A phenylalanine on a loop is the landmark of this site on the ferrous iron transporter FeoA-like domain-containing protein from Oxalobacteraceae. Nearby lie strands rich in nonpolar side chains and a few charged residues. The binder is a nanobody, numbered sequentially along its chain rather than by an antibody scheme.

Target sequence: MSQPPSTFLKTAAISNLAQLRKGDSATVIGLADDEGSAATFMKNRLQELGFTPGERIHVHAEAFPCKDPMAIRVGNSIFALRRREAARIYIAQNDNESD

Starting nanobody: QVQLVESGGGLVRPGGSLRLSCAASGSISYINEMGWYRQAPGKQRELVARISSGGETEYADSVKGRFTISRDNAKNAVYLQMNSLKPEDTAVYYCNAWVELGFYGLYWGQGTQVTVSS

The two are predicted to dock like this:
């Protein structure tokens, strides 16, 4: 069971990277914090790839036809994530960006 | 480690045909989409055709009716049959694949030259 960082529950609906499409951008606000060795490995791996709070990300590409997995630019690198993996990355989009 | 190996490029006269092949090798759990892209000198790399693991296809408008993508899941291979070739099809052709190896990776071949000229 995934839980968003508590500091963001009061301000807006919590969004995650799996909700984005090719061309969308956002800022990482946190990672899901589940118990278990597999969940800990996933969190540590995502942090090592650069998915840390404050980091800008961009959806570079989506696999055909289900748009899954997705290719994500973070920093100077592009990584492929399944949407179920991307769902563990909580993000914020400004209202200005969604316009 | 995953490798994509392309073959079938070459020189052909306008109106001719070529068949490109690309096979993925290495430790592979699953391959999602496979595709063919091309890049002519001075131009951006562009999609030519792509095919899902279930056989659904998408083609660039410029090649519809002339090119056919196909796939053999048992061999982890993708093919591009190119008919009615035109000088405008001259480019380096690259295959790619979305490969699961723990996490997904997007892998590219090194490219094979296709030249269509008199």

At the start, the binder's CDR2 loop gathers around that phenylalanine, target Phe64. In CDR3, Trp98 lies across the target's strands and adjoining loop, and Glu100 forms a salt bridge with target Arg82. All structures and binding outcomes here are computed predictions, with no measurements behind them. Each variant is made from, and compared with, the current lead, the best design so far.

## Variant 1: G105L

Binder Gly105, in CDR3, only grazes target Ala80. What is the verdict on G105L?

Result: Predicted to be detrimental. The variant has no reliable bound model. The loop may need glycine's small size or flexibility here.

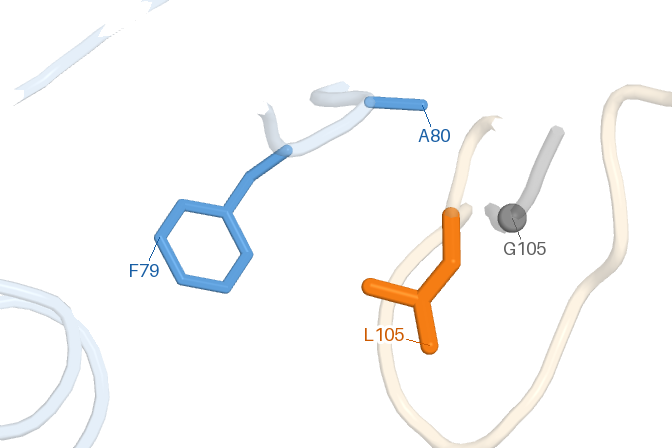
G105L beside target Phe79 and Ala80, with the old residue in gray, the new one in orange and the target's residues in blue. These views use one predicted model apiece and draw its polar contacts as dashes; the description keeps to bonds found in a majority of the models.

## Variant 2: L101S

Binder Leu101, in CDR3, makes no lasting contact with the target. Is binding preserved in the L101S variant?

Result: Preserved and improved, by prediction, so this becomes the current lead. Ser101 makes no lasting contact either, leaving the gain unexplained by the interface. A polar side chain may suit a position that faces solvent.

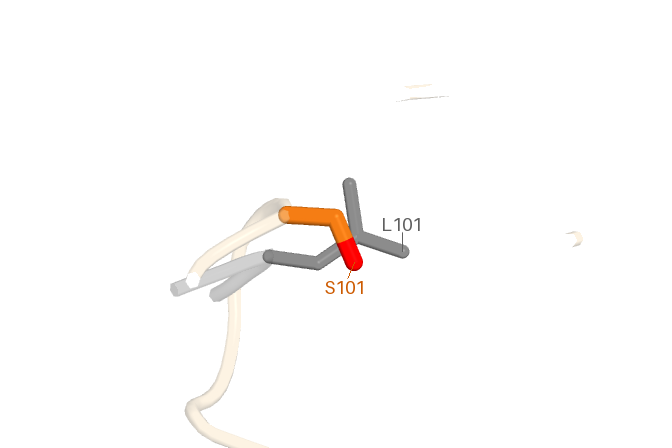
L101S, with no target residue near enough to be drawn.

## Variant 3: G102R

The backbone of binder Gly102, in CDR3, hydrogen-bonds to target Arg82. Is G102R likely to harm binding?

Result: Yes, harm is predicted. The hydrogen bond disappears, Arg102 only brushes target Arg45, and binder Phe103 loses contact with target Met42. A long, positive side chain may distort the loop near these target arginines.

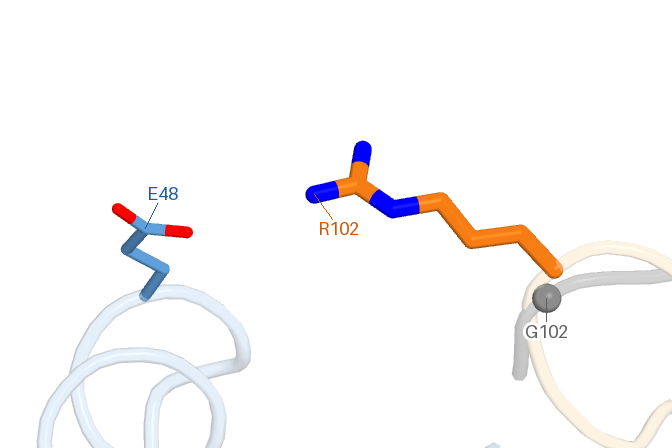
G102R near target Glu48, with the old binder laid onto the new pose.

## Variant 4: R50I+T57S+G102N

In CDR2, Arg50 rests against target Phe64 and Thr57 skims it, while Gly102 in CDR3 hydrogen-bonds to target Arg82. What is the verdict on R50I+T57S+G102N?

Result: Predicted to be strongly detrimental. No dependable binding arrangement emerges. Disturbing both the Phe64 and Arg82 sides of the site may be too much, though the changes cannot be judged separately.

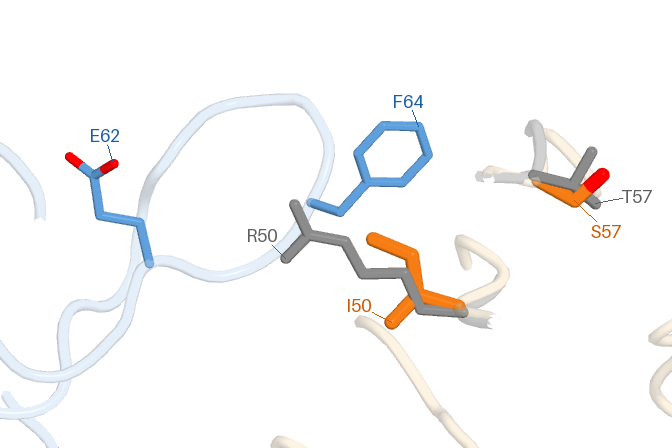
R50I and T57S near target Glu62 and Phe64, with the variant laid onto the earlier design's pose.

## Variant 5: Y104W

Binder Tyr104, in CDR3, lies against target Pro69, Ala80 and Arg82. Is binding preserved with Y104W?

Result: No, predicted binding is reduced. Trp104 keeps the same partners, but binder Ser52 loses target Phe64, binder Phe103 loses target Met42, and binder Glu100 no longer pairs with target Arg82. The larger ring may fit only by displacing the rest of the interface.

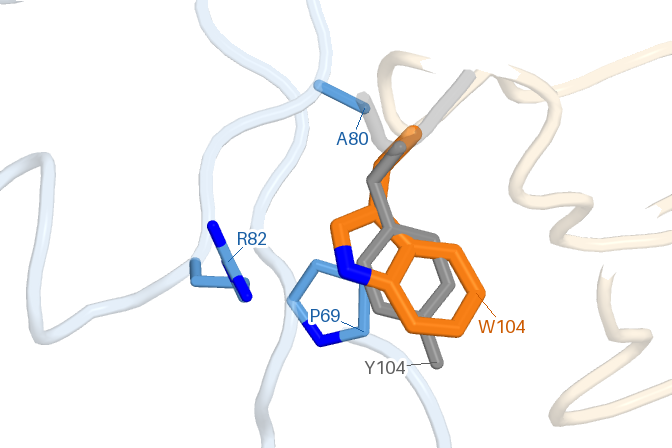
Y104W with target Pro69, Ala80 and Arg82.

## Variant 6: S52I

Binder Ser52, in CDR2, sits against target Phe64. Is S52I likely to be harmful?

Result: Yes, a large loss of binding is predicted, and the nanobody cannot be placed with confidence. A hydrophobic side chain usually suits an aromatic neighbor, but there may be room here only for a small one.

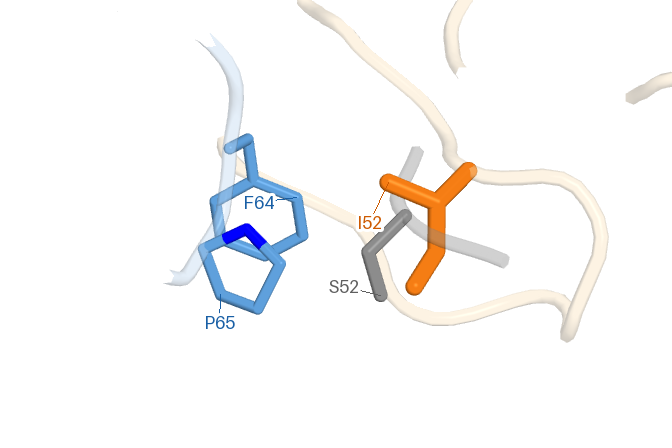
S52I with target Phe64 and Pro65.

## Variant 7: E100D+F103V+G105Y

In CDR3, Glu100 pairs with target Arg82, Phe103 contacts target Met42 and Glu85, and Gly105 grazes target Ala80. What is the verdict on E100D+F103V+G105Y?

Result: Predicted to be strongly detrimental, with no trustworthy bound structure. The shorter aspartate and valine may fall short of their partners, and tyrosine may crowd the loop, but no single change can be blamed.

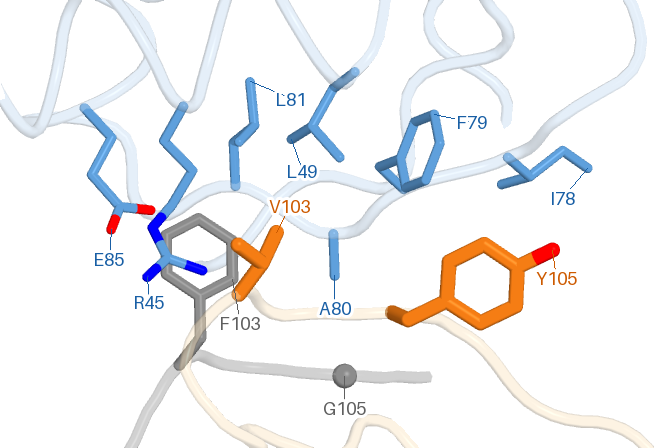
F103V and G105Y with target residues including Arg45, Ala80 and Glu85.

## Variant 8: E56L+F103M+L106Y

Glu56 in CDR2 lies against target Phe64 and Pro65. In CDR3, Phe103 contacts target Met42 and Glu85, while Leu106 just reaches target Ala71 and Ala80. Is binding preserved with E56L+F103M+L106Y?

Result: Preserved and improved in the prediction, and all three changes join the current lead. Leu56 keeps target Phe64 and Pro65, Met103 meets target Met42 and Arg45, and Tyr106 spreads over target His60, Ala61, Ala71 and Ile78. Leucine plausibly suits its nonpolar neighbors and tyrosine covers more of the strands, but the credit belongs to the set.

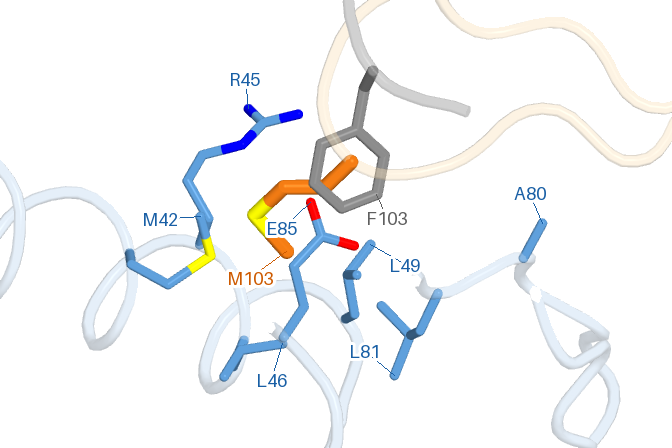
F103M with target residues including Met42, Arg45 and Glu85.

## Variant 9: R50H

Binder Arg50 now hydrogen-bonds to the backbone of target Glu62 as well as flanking target Phe64. Is R50H likely to harm binding?

Result: Yes, the predicted harm is large. His50 still contacts target Phe64, and binder Glu33 gains packing there, but the bond to Glu62 is gone. Histidine probably lacks the reach to do both of arginine's jobs.

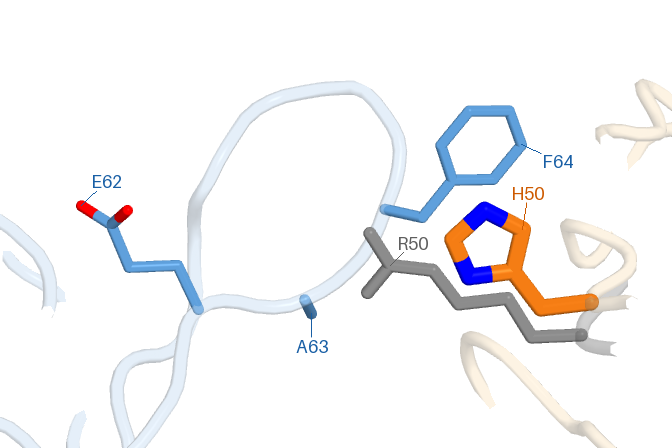
R50H with target Glu62, Ala63 and Phe64.

## Variant 10: T57N+G102S+Y104N

In the current lead, Thr57 skims target Phe64, Gly102 has no consistent partner, and Tyr104 rests on target Ala80. What is the verdict on T57N+G102S+Y104N?

Result: Predicted to be detrimental. Asn57 still skims target Phe64, Ser102 brushes target Arg45, and Asn104 forms a backbone-to-backbone hydrogen bond with target Ala80. That bond may not repay the loss of an aromatic ring or of glycine's flexibility.

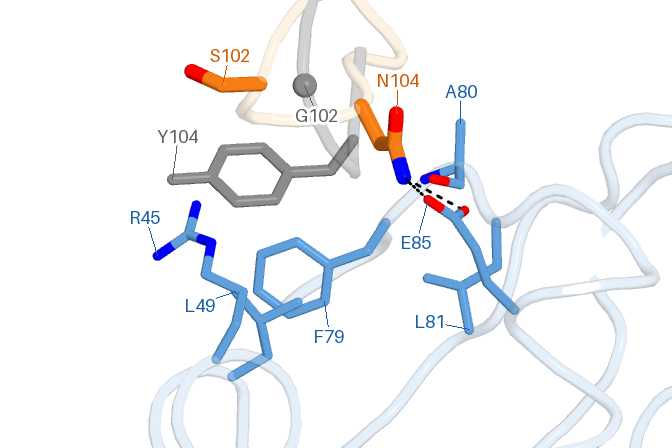
Y104N and G102S with target residues including Arg45 and Ala80.

## Variant 11: L56I+Y104F+Y106P

Binder Leu56 contacts target Phe64 and Pro65, Tyr104 rests on target Ala80, and Tyr106 covers target His60, Ala61, Ala71 and Ile78. Is binding preserved with L56I+Y104F+Y106P?

Result: No, predicted binding is greatly reduced, and no convincing complex emerges. Proline is a natural suspect because it removes a broad ring and constrains the backbone, but the two milder changes may contribute.

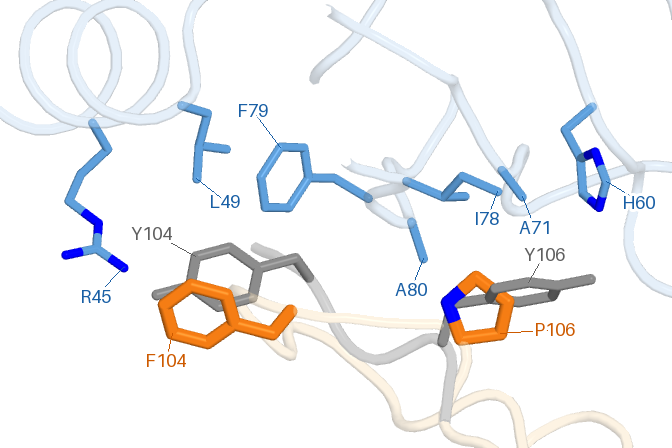
Y104F and Y106P near target His60, Ala71, Ile78 and Ala80, with the variant laid onto the earlier design's pose.

## Variant 12: N32F

Binder Asn32, in CDR1, lightly touches target Ala63, Phe64, Asp68 and Pro69. Is N32F likely to be harmful?

Result: Yes, it is predicted to be very harmful. Phe32 presses on target Pro69 and binder Glu33 on target Phe64, but binder Glu100 loses its salt bridge to target Arg82. Extra bulk against this target loop may shift the binder.

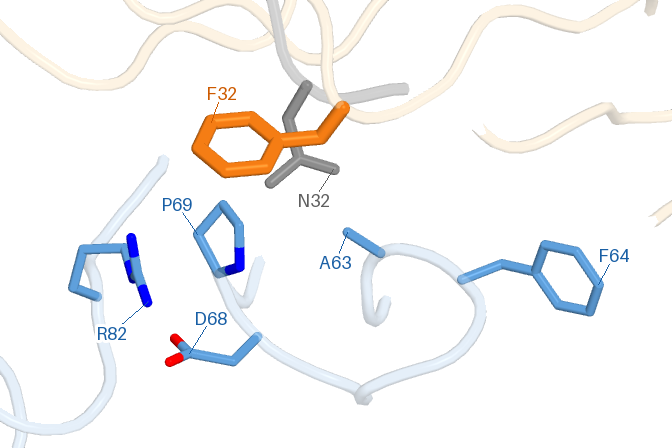
N32F with target Ala63, Phe64, Asp68, Pro69 and Arg82.

## Variant 13: N32E

Binder Asn32 again starts with only glancing contacts along the target loop from Ala63 to Pro69. What is the verdict on N32E?

Result: Predicted to be detrimental. Glu32 contacts target Pro69 and forms a salt bridge with target Arg82, to which binder Tyr104 also gains a hydrogen bond. These added contacts do not explain the loss. As with phenylalanine, size may matter, and target Asp68 may repel the new charge.

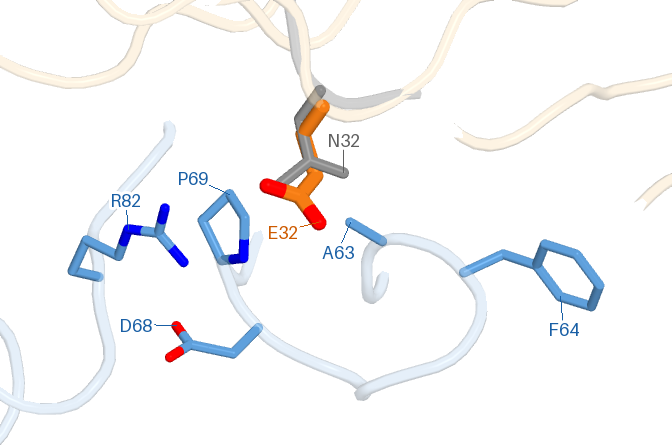
N32E with target Ala63, Phe64, Asp68, Pro69 and Arg82.

## Variant 14: E33T

Binder Glu33, in CDR1, hydrogen-bonds to the backbone of target Phe64. Is binding preserved in the E33T variant?

Result: It is predicted to be preserved and improved, so E33T joins the current lead. Thr33 keeps the hydrogen bond. Threonine may make it at lower cost, being less flexible and bringing no negative charge toward target Glu62.

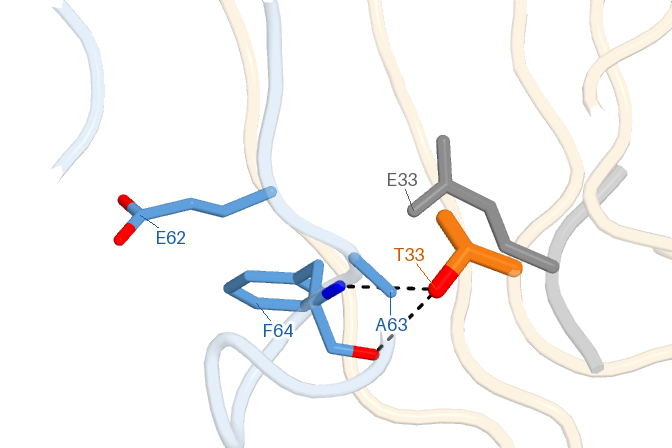
E33T with target Glu62, Ala63 and Phe64.

## Variant 15: S29L+L56D+Y106E

Binder Ser29, in CDR1, has no regular target contact. Leu56 lies against target Phe64 and Pro65, and Tyr106 against target His60, Ala61 and Ala71. Is S29L+L56D+Y106E likely to harm binding?

Result: Yes, a large loss is predicted. Leu29 finds no partner, Asp56 keeps leucine's contacts, and Glu106 hardly reaches the patch that tyrosine covered. Placing charges on largely nonpolar surfaces is a likely cause, though no change is isolated.

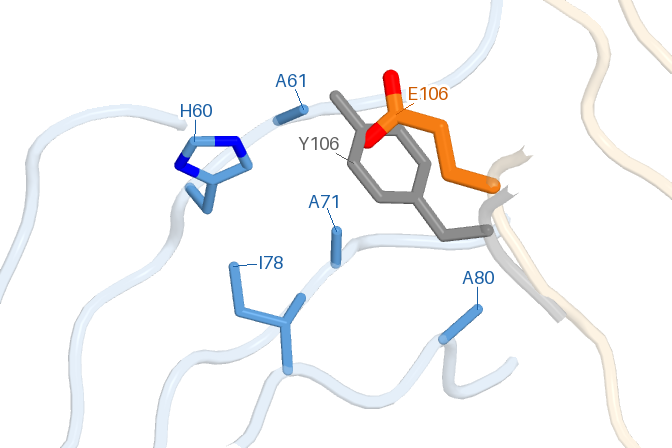
Y106E with target His60, Ala61, Ala71, Ile78 and Ala80.

## Variant 16: S52F

Binder Ser52 remains tucked against target Phe64. What is the verdict on S52F?

Result: Predicted to be strongly detrimental, with no reliable placement of the binder. Two aromatic rings can stack, but this outcome and that of S52I suggest the space is too tight.

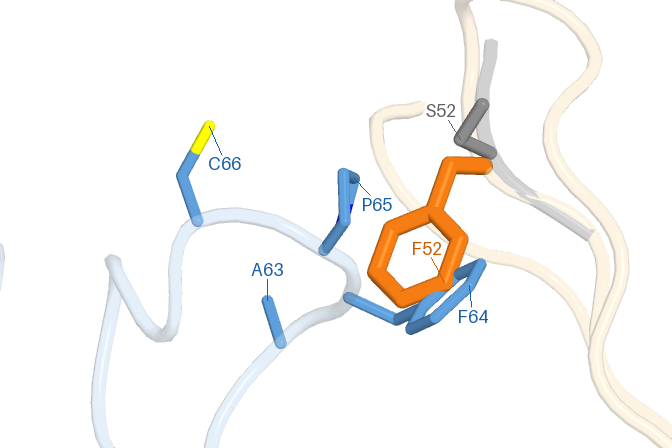
S52F near target Ala63, Phe64, Pro65 and Cys66, with the variant laid onto the earlier design's pose.

## Variant 17: T57I+Y104E+G105Y

Binder Thr57 skims target Phe64, Tyr104 contacts target Pro69, Ala80 and Arg82, and Gly105 grazes target Ala80. Is binding preserved with T57I+Y104E+G105Y?

Result: No, predicted binding is reduced. Ile57 and Tyr105 make only faint contacts. Glu104 keeps tyrosine's partners and gains a salt bridge to target Arg82, while binder Glu100 loses its own. The variant seems to give up a ring merely to move a charge pair.

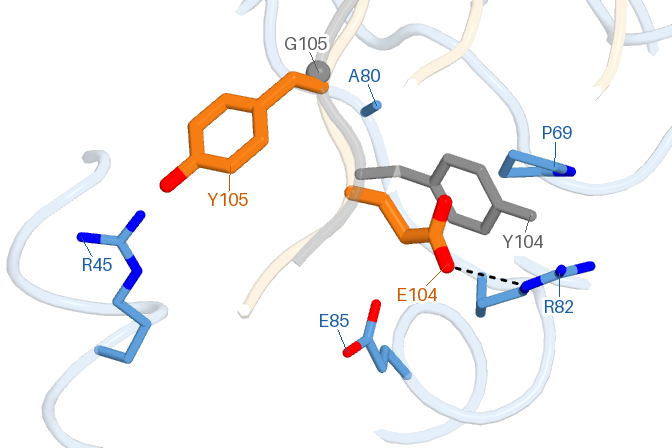
Y104E and G105Y with target residues including Pro69, Ala80 and Arg82.

## Variant 18: S52K+T57I+Y104N

Binder Ser52 sits against target Phe64, Thr57 brushes the same ring, and Tyr104 lies on target Pro69, Ala80 and Arg82. Is S52K+T57I+Y104N likely to be harmful?

Result: Yes, the predicted harm is large, and the bound arrangement is uncertain. Crowding at binder position 52 and loss of the ring at 104 would both fit earlier variants, but their shares are unknown.

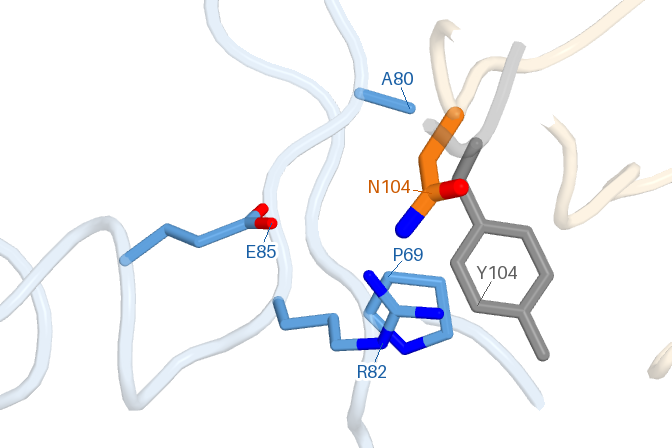
Y104N near target Pro69, Ala80, Arg82 and Glu85, with the variant laid onto the earlier design's pose.

## What the predictions favor

The best design is variant 14, which carries E33T+E56L+L101S+F103M+L106Y. It is predicted to bind far better than the starting nanobody, and its interface is modelled with confidence.

Final nanobody: QVQLVESGGGLVRPGGSLRLSCAASGSISYINTMGWYRQAPGKQRELVARISSGGLTEYADSVKGRFTISRDNAKNAVYLQMNSLKPEDTAVYYCNAWVESGMYGYYWGQGTQVTVSS

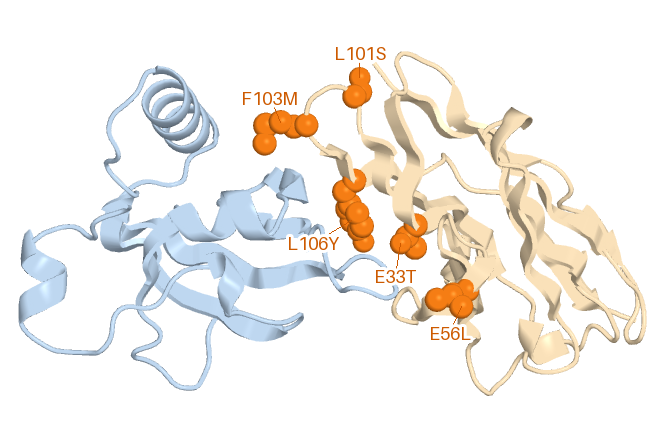
The whole final complex, with the target pale blue, the binder pale orange and side chains that differ from the start as orange spheres.

Around target Phe64, the predictions favor a close fit of mixed side chains. Binder Thr33 and Arg50 hydrogen-bond to the target backbone at Phe64 and Glu62, respectively. A small Ser52 and a nonpolar Leu56 sit against the ring, as does binder Glu58, which no variant tests.

Across the target's strands, they favor aromatic cover from binder Tyr104 and Tyr106, alongside the untested Trp98. Binder Glu100 supplies an acidic partner for target Arg82, and flexible Met103 lies against target Arg45. Leu56, Met103 and Tyr106 are supported only as a group. Away from direct contact, serine is preferred to leucine at binder position 101.

The predictions disfavor bulk at binder positions 32 and 52, large replacements for Gly102 and Gly105, a shorter side chain at 50, tryptophan at 104, and probably negative charge at 56 and 106. A new contact is no guarantee of better predicted binding, especially when it comes at the expense of the salt bridge between binder Glu100 and target Arg82.